The target is a barstar (barnase inhibitor) domain-containing protein from Thermomonosporaceae.

Target sequence: MIEELLTGRRKPGVHSWAADRREAARGVTEAERAGWRVFWLDGAGVRDKRTLLTRCAEEFALPSYFGHNWDALQDSLRDLSWTPANCGYLVVYDHWGELADADPAAHRTLVDVFETAVAHWRDTATPMAVLLLSPAEPGAGDL

Starting minibinder: MPRATAAEVREALFALRRVLRLLEIVEGDADEFRREFVRAKARFLEALRRSGGRVRLRGQPRWVRREIRALLRR

Here is the predicted structure of the unmutated complex.
Amino acid sequence: MIEELLTGRRKPGVHSWAADRREAARGVTEAERAGWRVFWLDGAGVRDKRTLLTRCAEEFALPSYFGHNWDALQDSLRDLSWTPANCGYLVVYDHWGELADADPAAHRTLVDVFETAVAHWRDTATPMAVLLLSPAEPGAGDL
Amino acid sequence: MPRATAAEVREALFALRRVLRLLEIVEGDADEFRREFVRAKARFLEALRRSGGRVRLRGQPRWVRREIRALLRR
Repeated sequence: MIEELLTGRRKPGVHSWAADRREAARGVTEAERAGWRVFWLDGAGVRDKRTLLTRCAEEFALPSYFGHNWDALQDSLRDLSWTPANCGYLVVYDHWGELADADPAAHRTLVDVFETAVAHWRDTATPMAVLLLSPAEPGAGDL
Repeated sequence: MPRATAAEVREALFALRRVLRLLEIVEGDADEFRREFVRAKARFLEALRRSGGRVRLRGQPRWVRREIRALLRR
């Protein structure tokens, strides 16, 4: 996944990513060494819009004037001038399923915000990718 | 030796913060990332020393502030 993004074999975008913890840690380390700015959005305990926006403000180091709403988050992800990248932006959204289960409307809106941000950066020198991290599964749960 | 800017201290802090996160997500199986941690810690402490101790933790998550304070307490 990350190696494919770094080599250009995979287009920047919002992608699902099934990986174990060690694989994910290696992947983000490689991305940062290659000049990508990496954000690790921890979704553990994030089950509503308010908590999500607070976690985003912390992880993206949003300015003190951040308004804690979807439009403000969207504007911030299209800017990021306070934390510039050399080669691209990588967002890893860990434990994303908690929001998706508890507040599906908020999750859909967040994905739309990410898709809009990805589109904004797509034809720039610093494209953006967002990876929705899930545990690696040893096989299909139910047959 | 040139003084470290506030921006240099912030960049070193973000690098250290990332490695601290990685150590947490591998749940104590940290040997693979130990060199990364030692390097990031050294970079941060050197930048902090060159800045005259000018780092603001107020904008950082509580877990980052806790980890950095524990680091500096030694």

Every structure and every effect on binding described here is a computational prediction, not a measurement.

Problem 1. What happens when the binder takes I25->D/D29->W, in helix 1 and the following loop?

Solution. Predicted affinity falls. The helix trades a hydrophobic side chain for an acid, and the loop trades an acid for a large ring. Neither this mutant nor the starting design is placed reliably on the target, so contacts cannot explain the result.

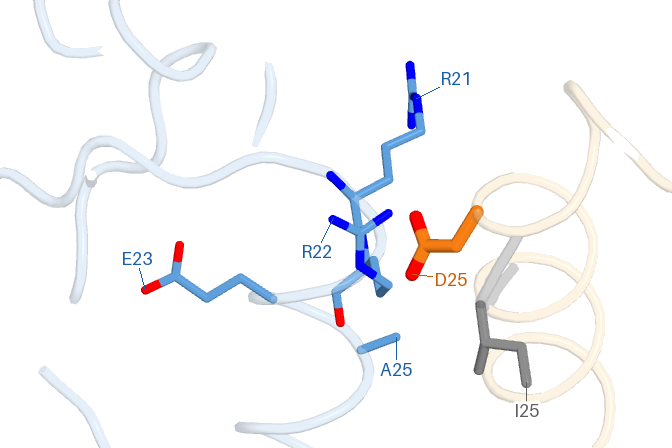
Binder I25->D near target R21, R22, E23 and A25, with the old binder overlaid on the new pose (old side chain gray, new orange, target blue). Here and below, any dashes link polar atoms that lie close in one sampled model; the description keeps to bonds found in a majority of the models.

Problem 2. How does the starting design respond to F14->W/D29->Y?

Solution. The calculation disfavors the pair. Enlarging the ring in helix 1 and adding one to the loop still leaves the binding mode uncertain.

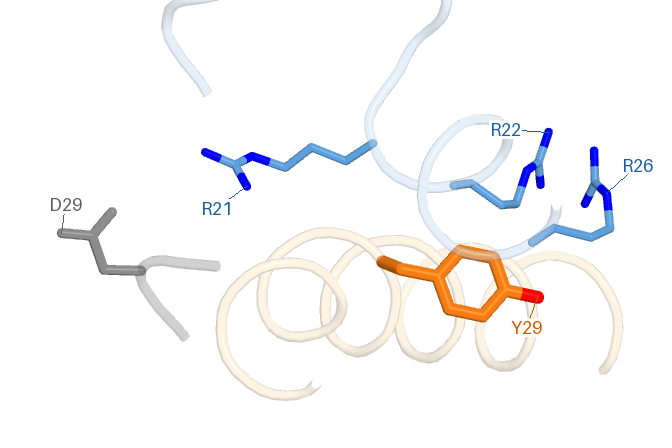
Binder D29->Y near target R21, R22 and R26, with the old binder overlaid on the new pose.

Problem 3. What follows from R21->F/F33->V in the binder?

Solution. Predicted binding is weaker. Helix 1 exchanges a positive charge for a ring while helix 2 loses a ring, but there is no dependable pose to interpret.

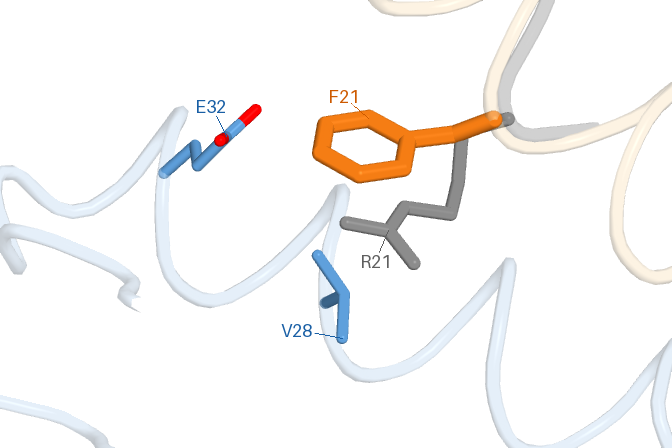
Binder R21->F near target V28 and E32, with the old binder overlaid on the new pose.

Problem 4. What if R17->S/G53->R removes an arginine from helix 1 and adds one to a loop?

Solution. By the model, this mutant is less likely to bind. Its placement is unresolved, as is the cause.

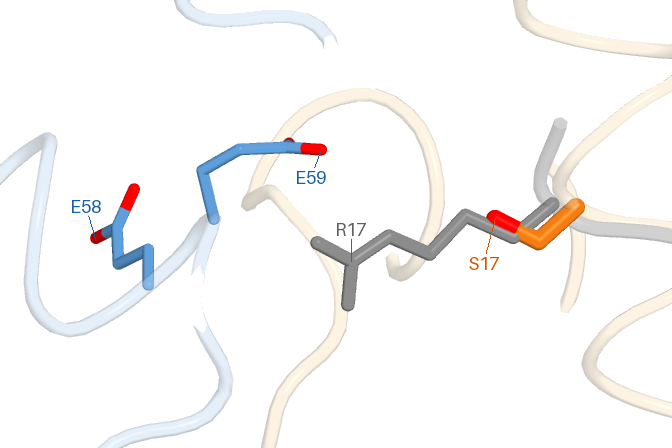
Binder R17->S near target E58 and E59.

Problem 5. How does the binder fare with F14->M/E32->R?

Solution. These changes are predicted to weaken binding. A flexible side chain in helix 1 and a charge reversal in helix 2 yield no trustworthy pose. The starting design remains the best design so far.

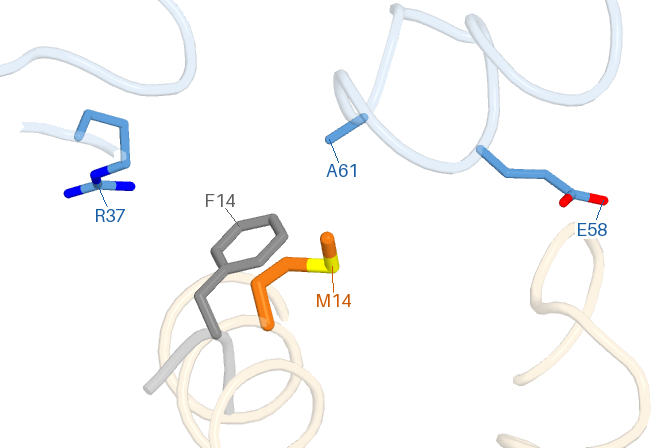
Binder F14->M near target R37, E58 and A61.

Problem 6. What is the effect of F14->W/E24->R, both in helix 1?

Solution. Predicted affinity rises, and both changes are carried forward. The binder now has a defined pose, with W14 lying against target F39, E59, F60 and A61, while its R24 makes no consistent contact. The broad indole ring plausibly anchors the helix. However, W14 was also in the disfavored mutant with D29->Y, so it cannot take sole credit.

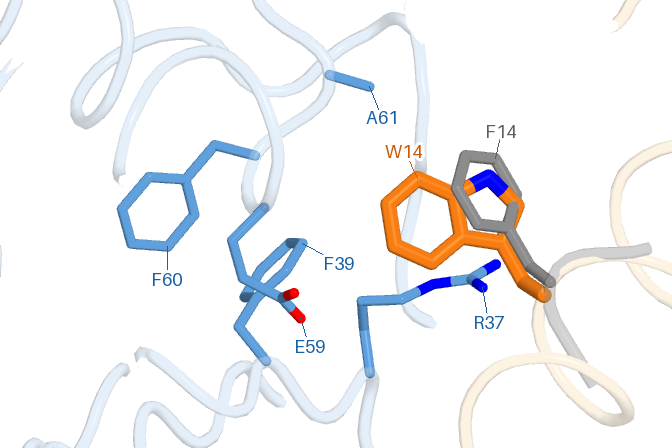
Binder F14->W with target R37, F39, E59, F60 and A61.

Problem 7. What does adding R18->A/D29->I to this binder do?

Solution. Predicted affinity falls sharply, and the pose becomes uncertain again. Binder R18 had rested against target E32 and V38, forming a salt bridge with the former, while binder D29 only grazed target R22. Either the truncation to alanine or the hydrophobic loop residue could be responsible.

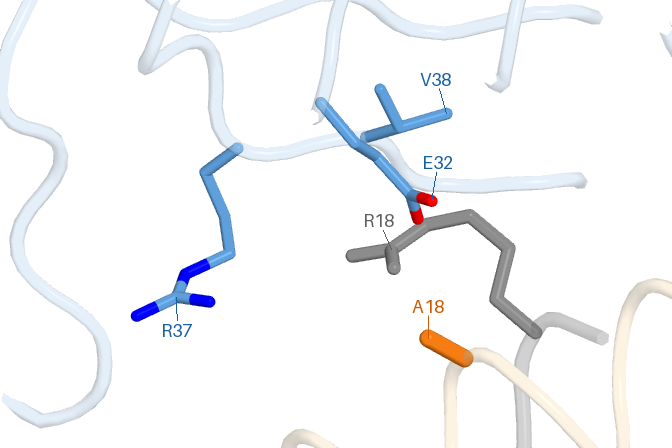
Binder R18->A with target E32, R37 and V38.

Problem 8. How does W14->F/R21->W in helix 1 compare with the best design so far?

Solution. It is disfavored by the calculation and has no reliable placement. The binder gives up both the indole that lay against target F39 and an arginine that touched target W40 and paired with target E59. Either loss may matter.

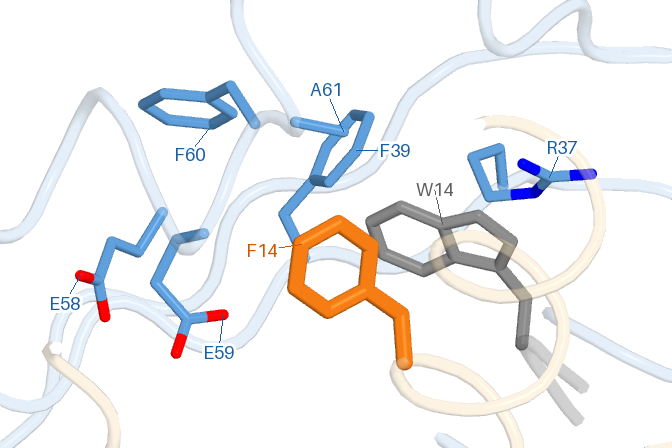
Binder W14->F with target R37, F39, E58, E59, F60 and A61.

Problem 9. What does R18->T do alone in helix 1?

Solution. Predicted binding is much stronger, and T18 is kept. The arginine formed a salt bridge with target E32 but also sat near the positive target R37. Threonine only brushes target V28, E32 and V38, and binder W14 now packs against target R37. Relief of crowding or repulsion probably outweighs the lost salt bridge, although binder R10 now approaches that same target arginine. Alanine also removed bulk and charge, so its result may reflect the accompanying D29->I or a need for threonine's shape.

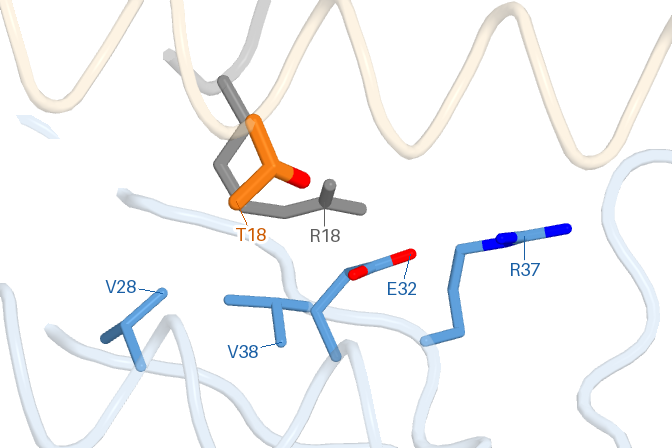
Binder R18->T with target V28, E32, R37 and V38.

Problem 10. What if I25->W/E36->Y puts aromatic rings on helices 1 and 2?

Solution. Predicted affinity falls. Binder I25 touched target W40, whereas tryptophan also reaches target R21, A24 and L133 and hydrogen-bonds to target D94. Binder Y36 trades a salt bridge with target R33 for packing and a hydrogen bond to target E32, and binder V26 loses contact with target R22. The added contacts apparently do not repay the losses.

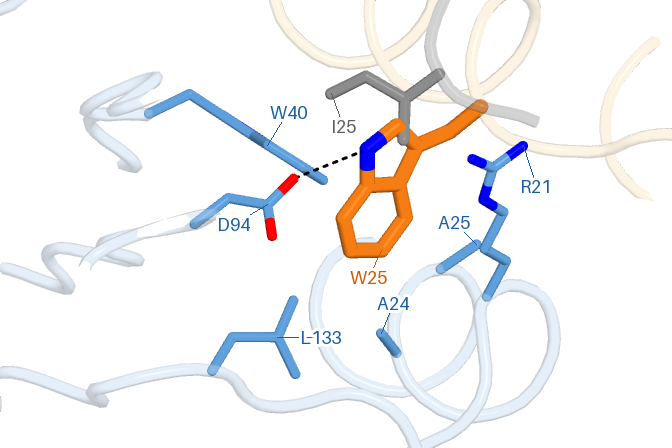
Binder I25->W with target R21, A24, A25, W40, D94 and L133.

Problem 11. What comes of L22->V/R58->E, in helix 1 and a binder loop?

Solution. The pair is predicted to strengthen binding and joins the best design so far. The smaller valine keeps leucine's contact with target A25 but not V28. Binder E11 gains a hydrogen bond to target N86, and the backbone of binder A15 gains one to target E32, suggesting that the helix settles differently. Binder position 58 has no steady contact before or after, though its charge reversal may contribute.

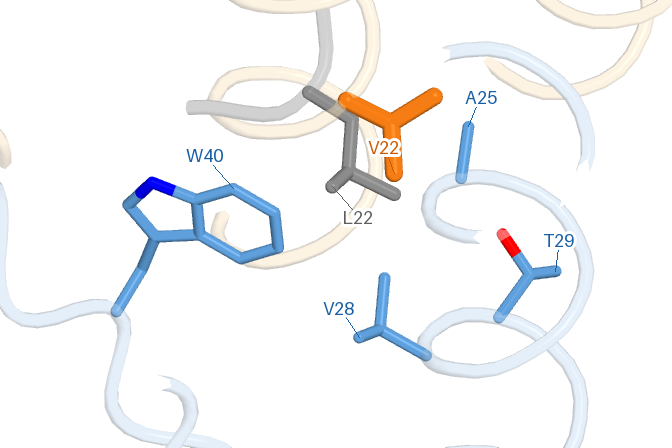
Binder L22->V with target A25, V28, T29 and W40.

Problem 12. What happens when E32->R/E36->R reverses two charges on binder helix 2?

Solution. Predicted binding is far weaker. The glutamates formed salt bridges with target R26 and R33, whereas the arginines sit beside like charges, target R22 and R33. This basic stretch of the target appears to prefer acidic partners.

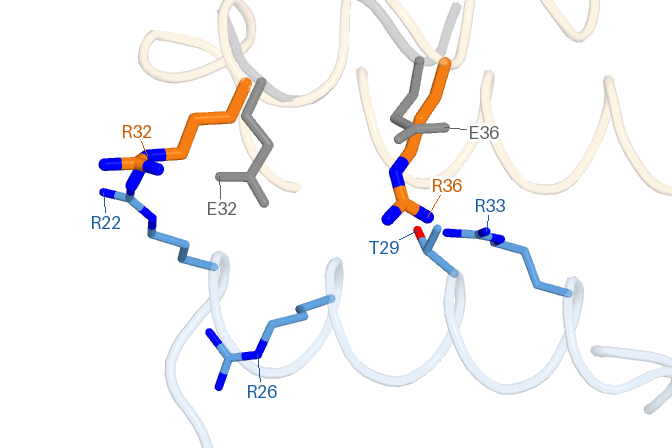
Binder E32->R/E36->R with target R22, R26, T29 and R33.

Problem 13. How does R10->N/E11->K, early in helix 1, fare?

Solution. The model rates it less likely to bind. Asparagine removes a positive charge near target R37, but lysine introduces another and forfeits the glutamate's salt bridge to that residue and hydrogen bond to target N86. Losing binder E11 is a plausible cause, though it is not tested alone.

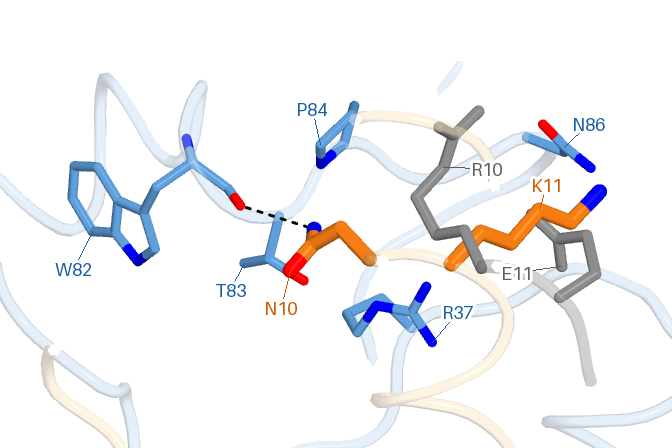
Binder R10->N/E11->K with target R37, W82, T83, P84 and N86.

Problem 14. What does P61->S do in the loop before binder helix 3?

Solution. Predicted affinity drops steeply. Both residues pack against target E58, so the local contacts do not explain it, although binder E11 loses its hydrogen bond to target N86. Proline's restricted backbone may hold the loop in a useful shape.

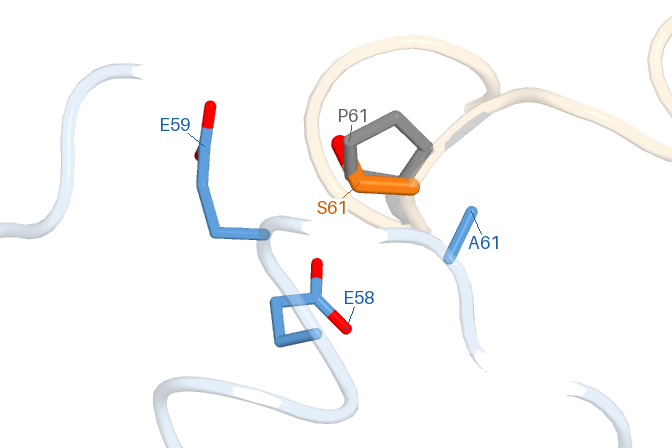
Binder P61->S with target E58, E59 and A61.

Problem 15. What results from I25->Q/W63->N, in helices 1 and 3?

Solution. The calculation strongly disfavors it. Binder Q25 still touches target W40 and hydrogen-bonds to target R21, but loses isoleucine's packing against target A25. Binder N63 replaces tryptophan's hydrogen bond to target E59 with one to the backbone of target E58. The polar amides seem poor substitutes, though their effects cannot be separated.

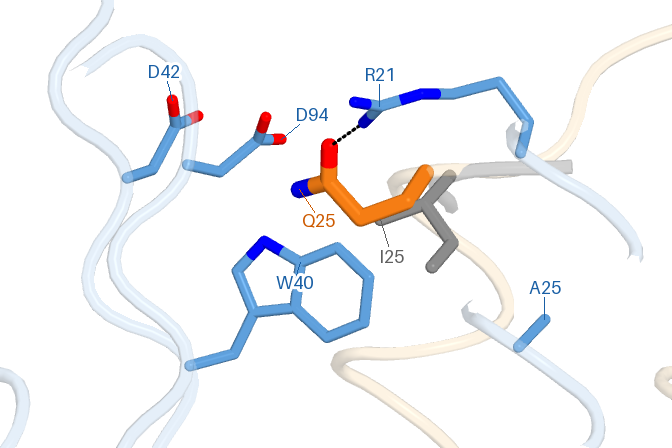
Binder I25->Q with target R21, A25, W40, D42 and D94.

Problem 16. What about W63->H alone?

Solution. It is predicted to weaken binding greatly. Binder W63 hydrogen-bonds to target E59, while histidine makes no lasting contact. Histidine can also donate a hydrogen bond, so the indole's reach and bulk probably matter.

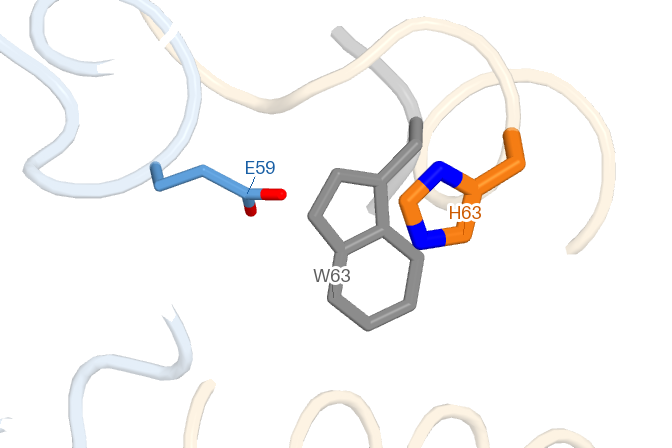
Binder W63->H with target E59.

Problem 17. How does the binder respond to E32->F/W63->D?

Solution. Predicted affinity falls a long way. Phenylalanine merely skims target R26, where glutamate made a salt bridge, and aspartate loses the hydrogen bond to target E59. Given the histidine result, removing binder W63 could account for much of this.

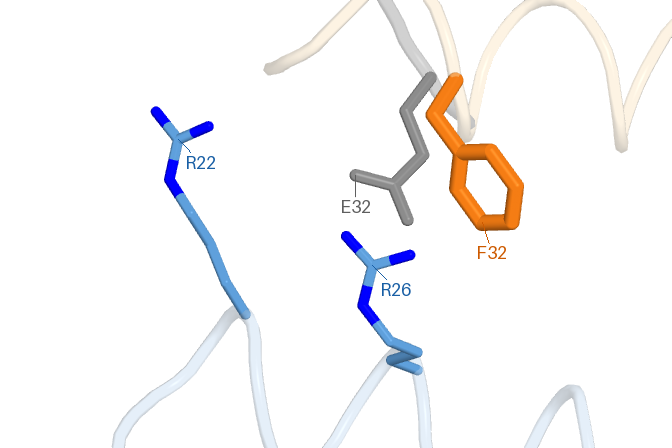
Binder E32->F with target R22 and R26.

Problem 18. What if P61->Y places an aromatic residue in the binder loop?

Solution. This mutant is far less likely to bind, by the model. Tyrosine loses proline's contact with target E58, and neighboring binder R62 loses its salt bridge to the same residue. With both small and large replacements disfavored, proline's geometry looks important.

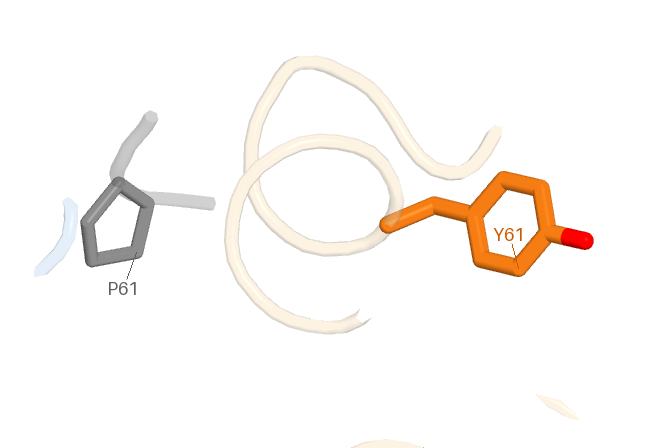
Binder P61->Y, with the old binder overlaid on the new pose and no target residue close enough to draw.

Problem 19. What is the effect of R62->A in helix 3?

Solution. Predicted binding is weaker. The arginine packed against target E58 and formed a salt bridge with it. Alanine does neither, which likely explains the decline.

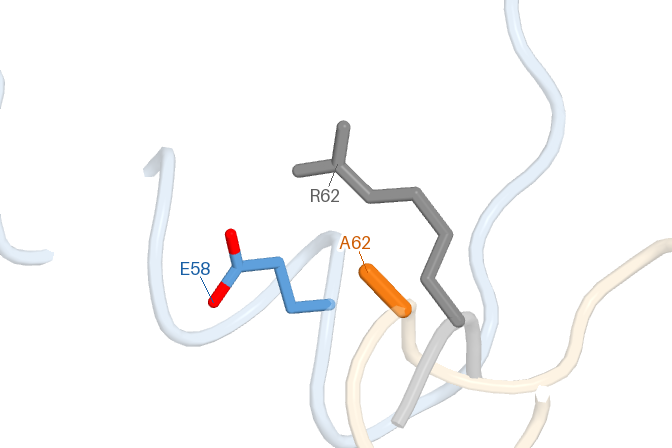
Binder R62->A with target E58.

The best design overall is the mutant from Problem 11, carrying F14->W/R18->T/L22->V/E24->R/R58->E. Its predicted binding is far stronger than the starting design's, and its interface is modelled with confidence.

Final sequence: MPRATAAEVREALWALRTVLRVLRIVEGDADEFRREFVRAKARFLEALRRSGGRVRLEGQPRWVRREIRALLRR

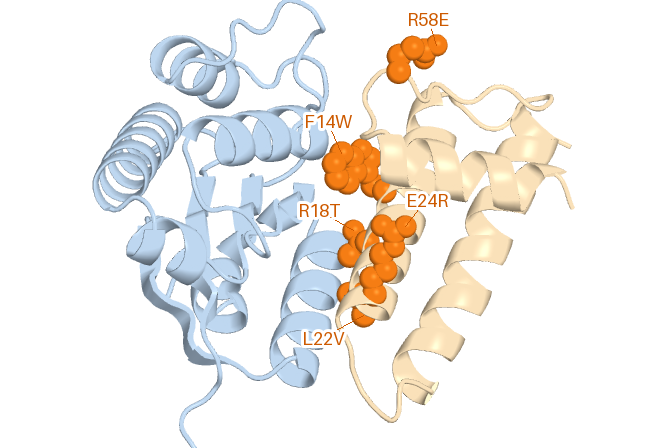
The final complex, with the target pale blue, the binder pale orange and side chains that differ from the start as orange spheres.

Against this target, the predictions favor a first helix with a large aromatic, W14, against target R37 and F39, and a hydrophobic I25 against target A25 and W40. Between them, compact side chains are preferred: T18 beside target E32 and V22 beside target A25. Of the retained changes, only R18->T is shown to help on its own.

The predictions also favor charges matched patch by patch. Binder E11, E32 and E36 pair with target R37, R26 and R33, respectively, while binder R17 and R21 pair with target E59 and binder R62 with target E58. At that acidic patch, single changes support keeping the binder's rigid P61, positive R62 and hydrogen-bonding W63.

The calculations argue against replacing those three residues, restoring a long positive side chain at binder position 18, or facing the target's arginines with more positive charge. Adding bulk simply to touch more of the target is no assurance of stronger predicted binding.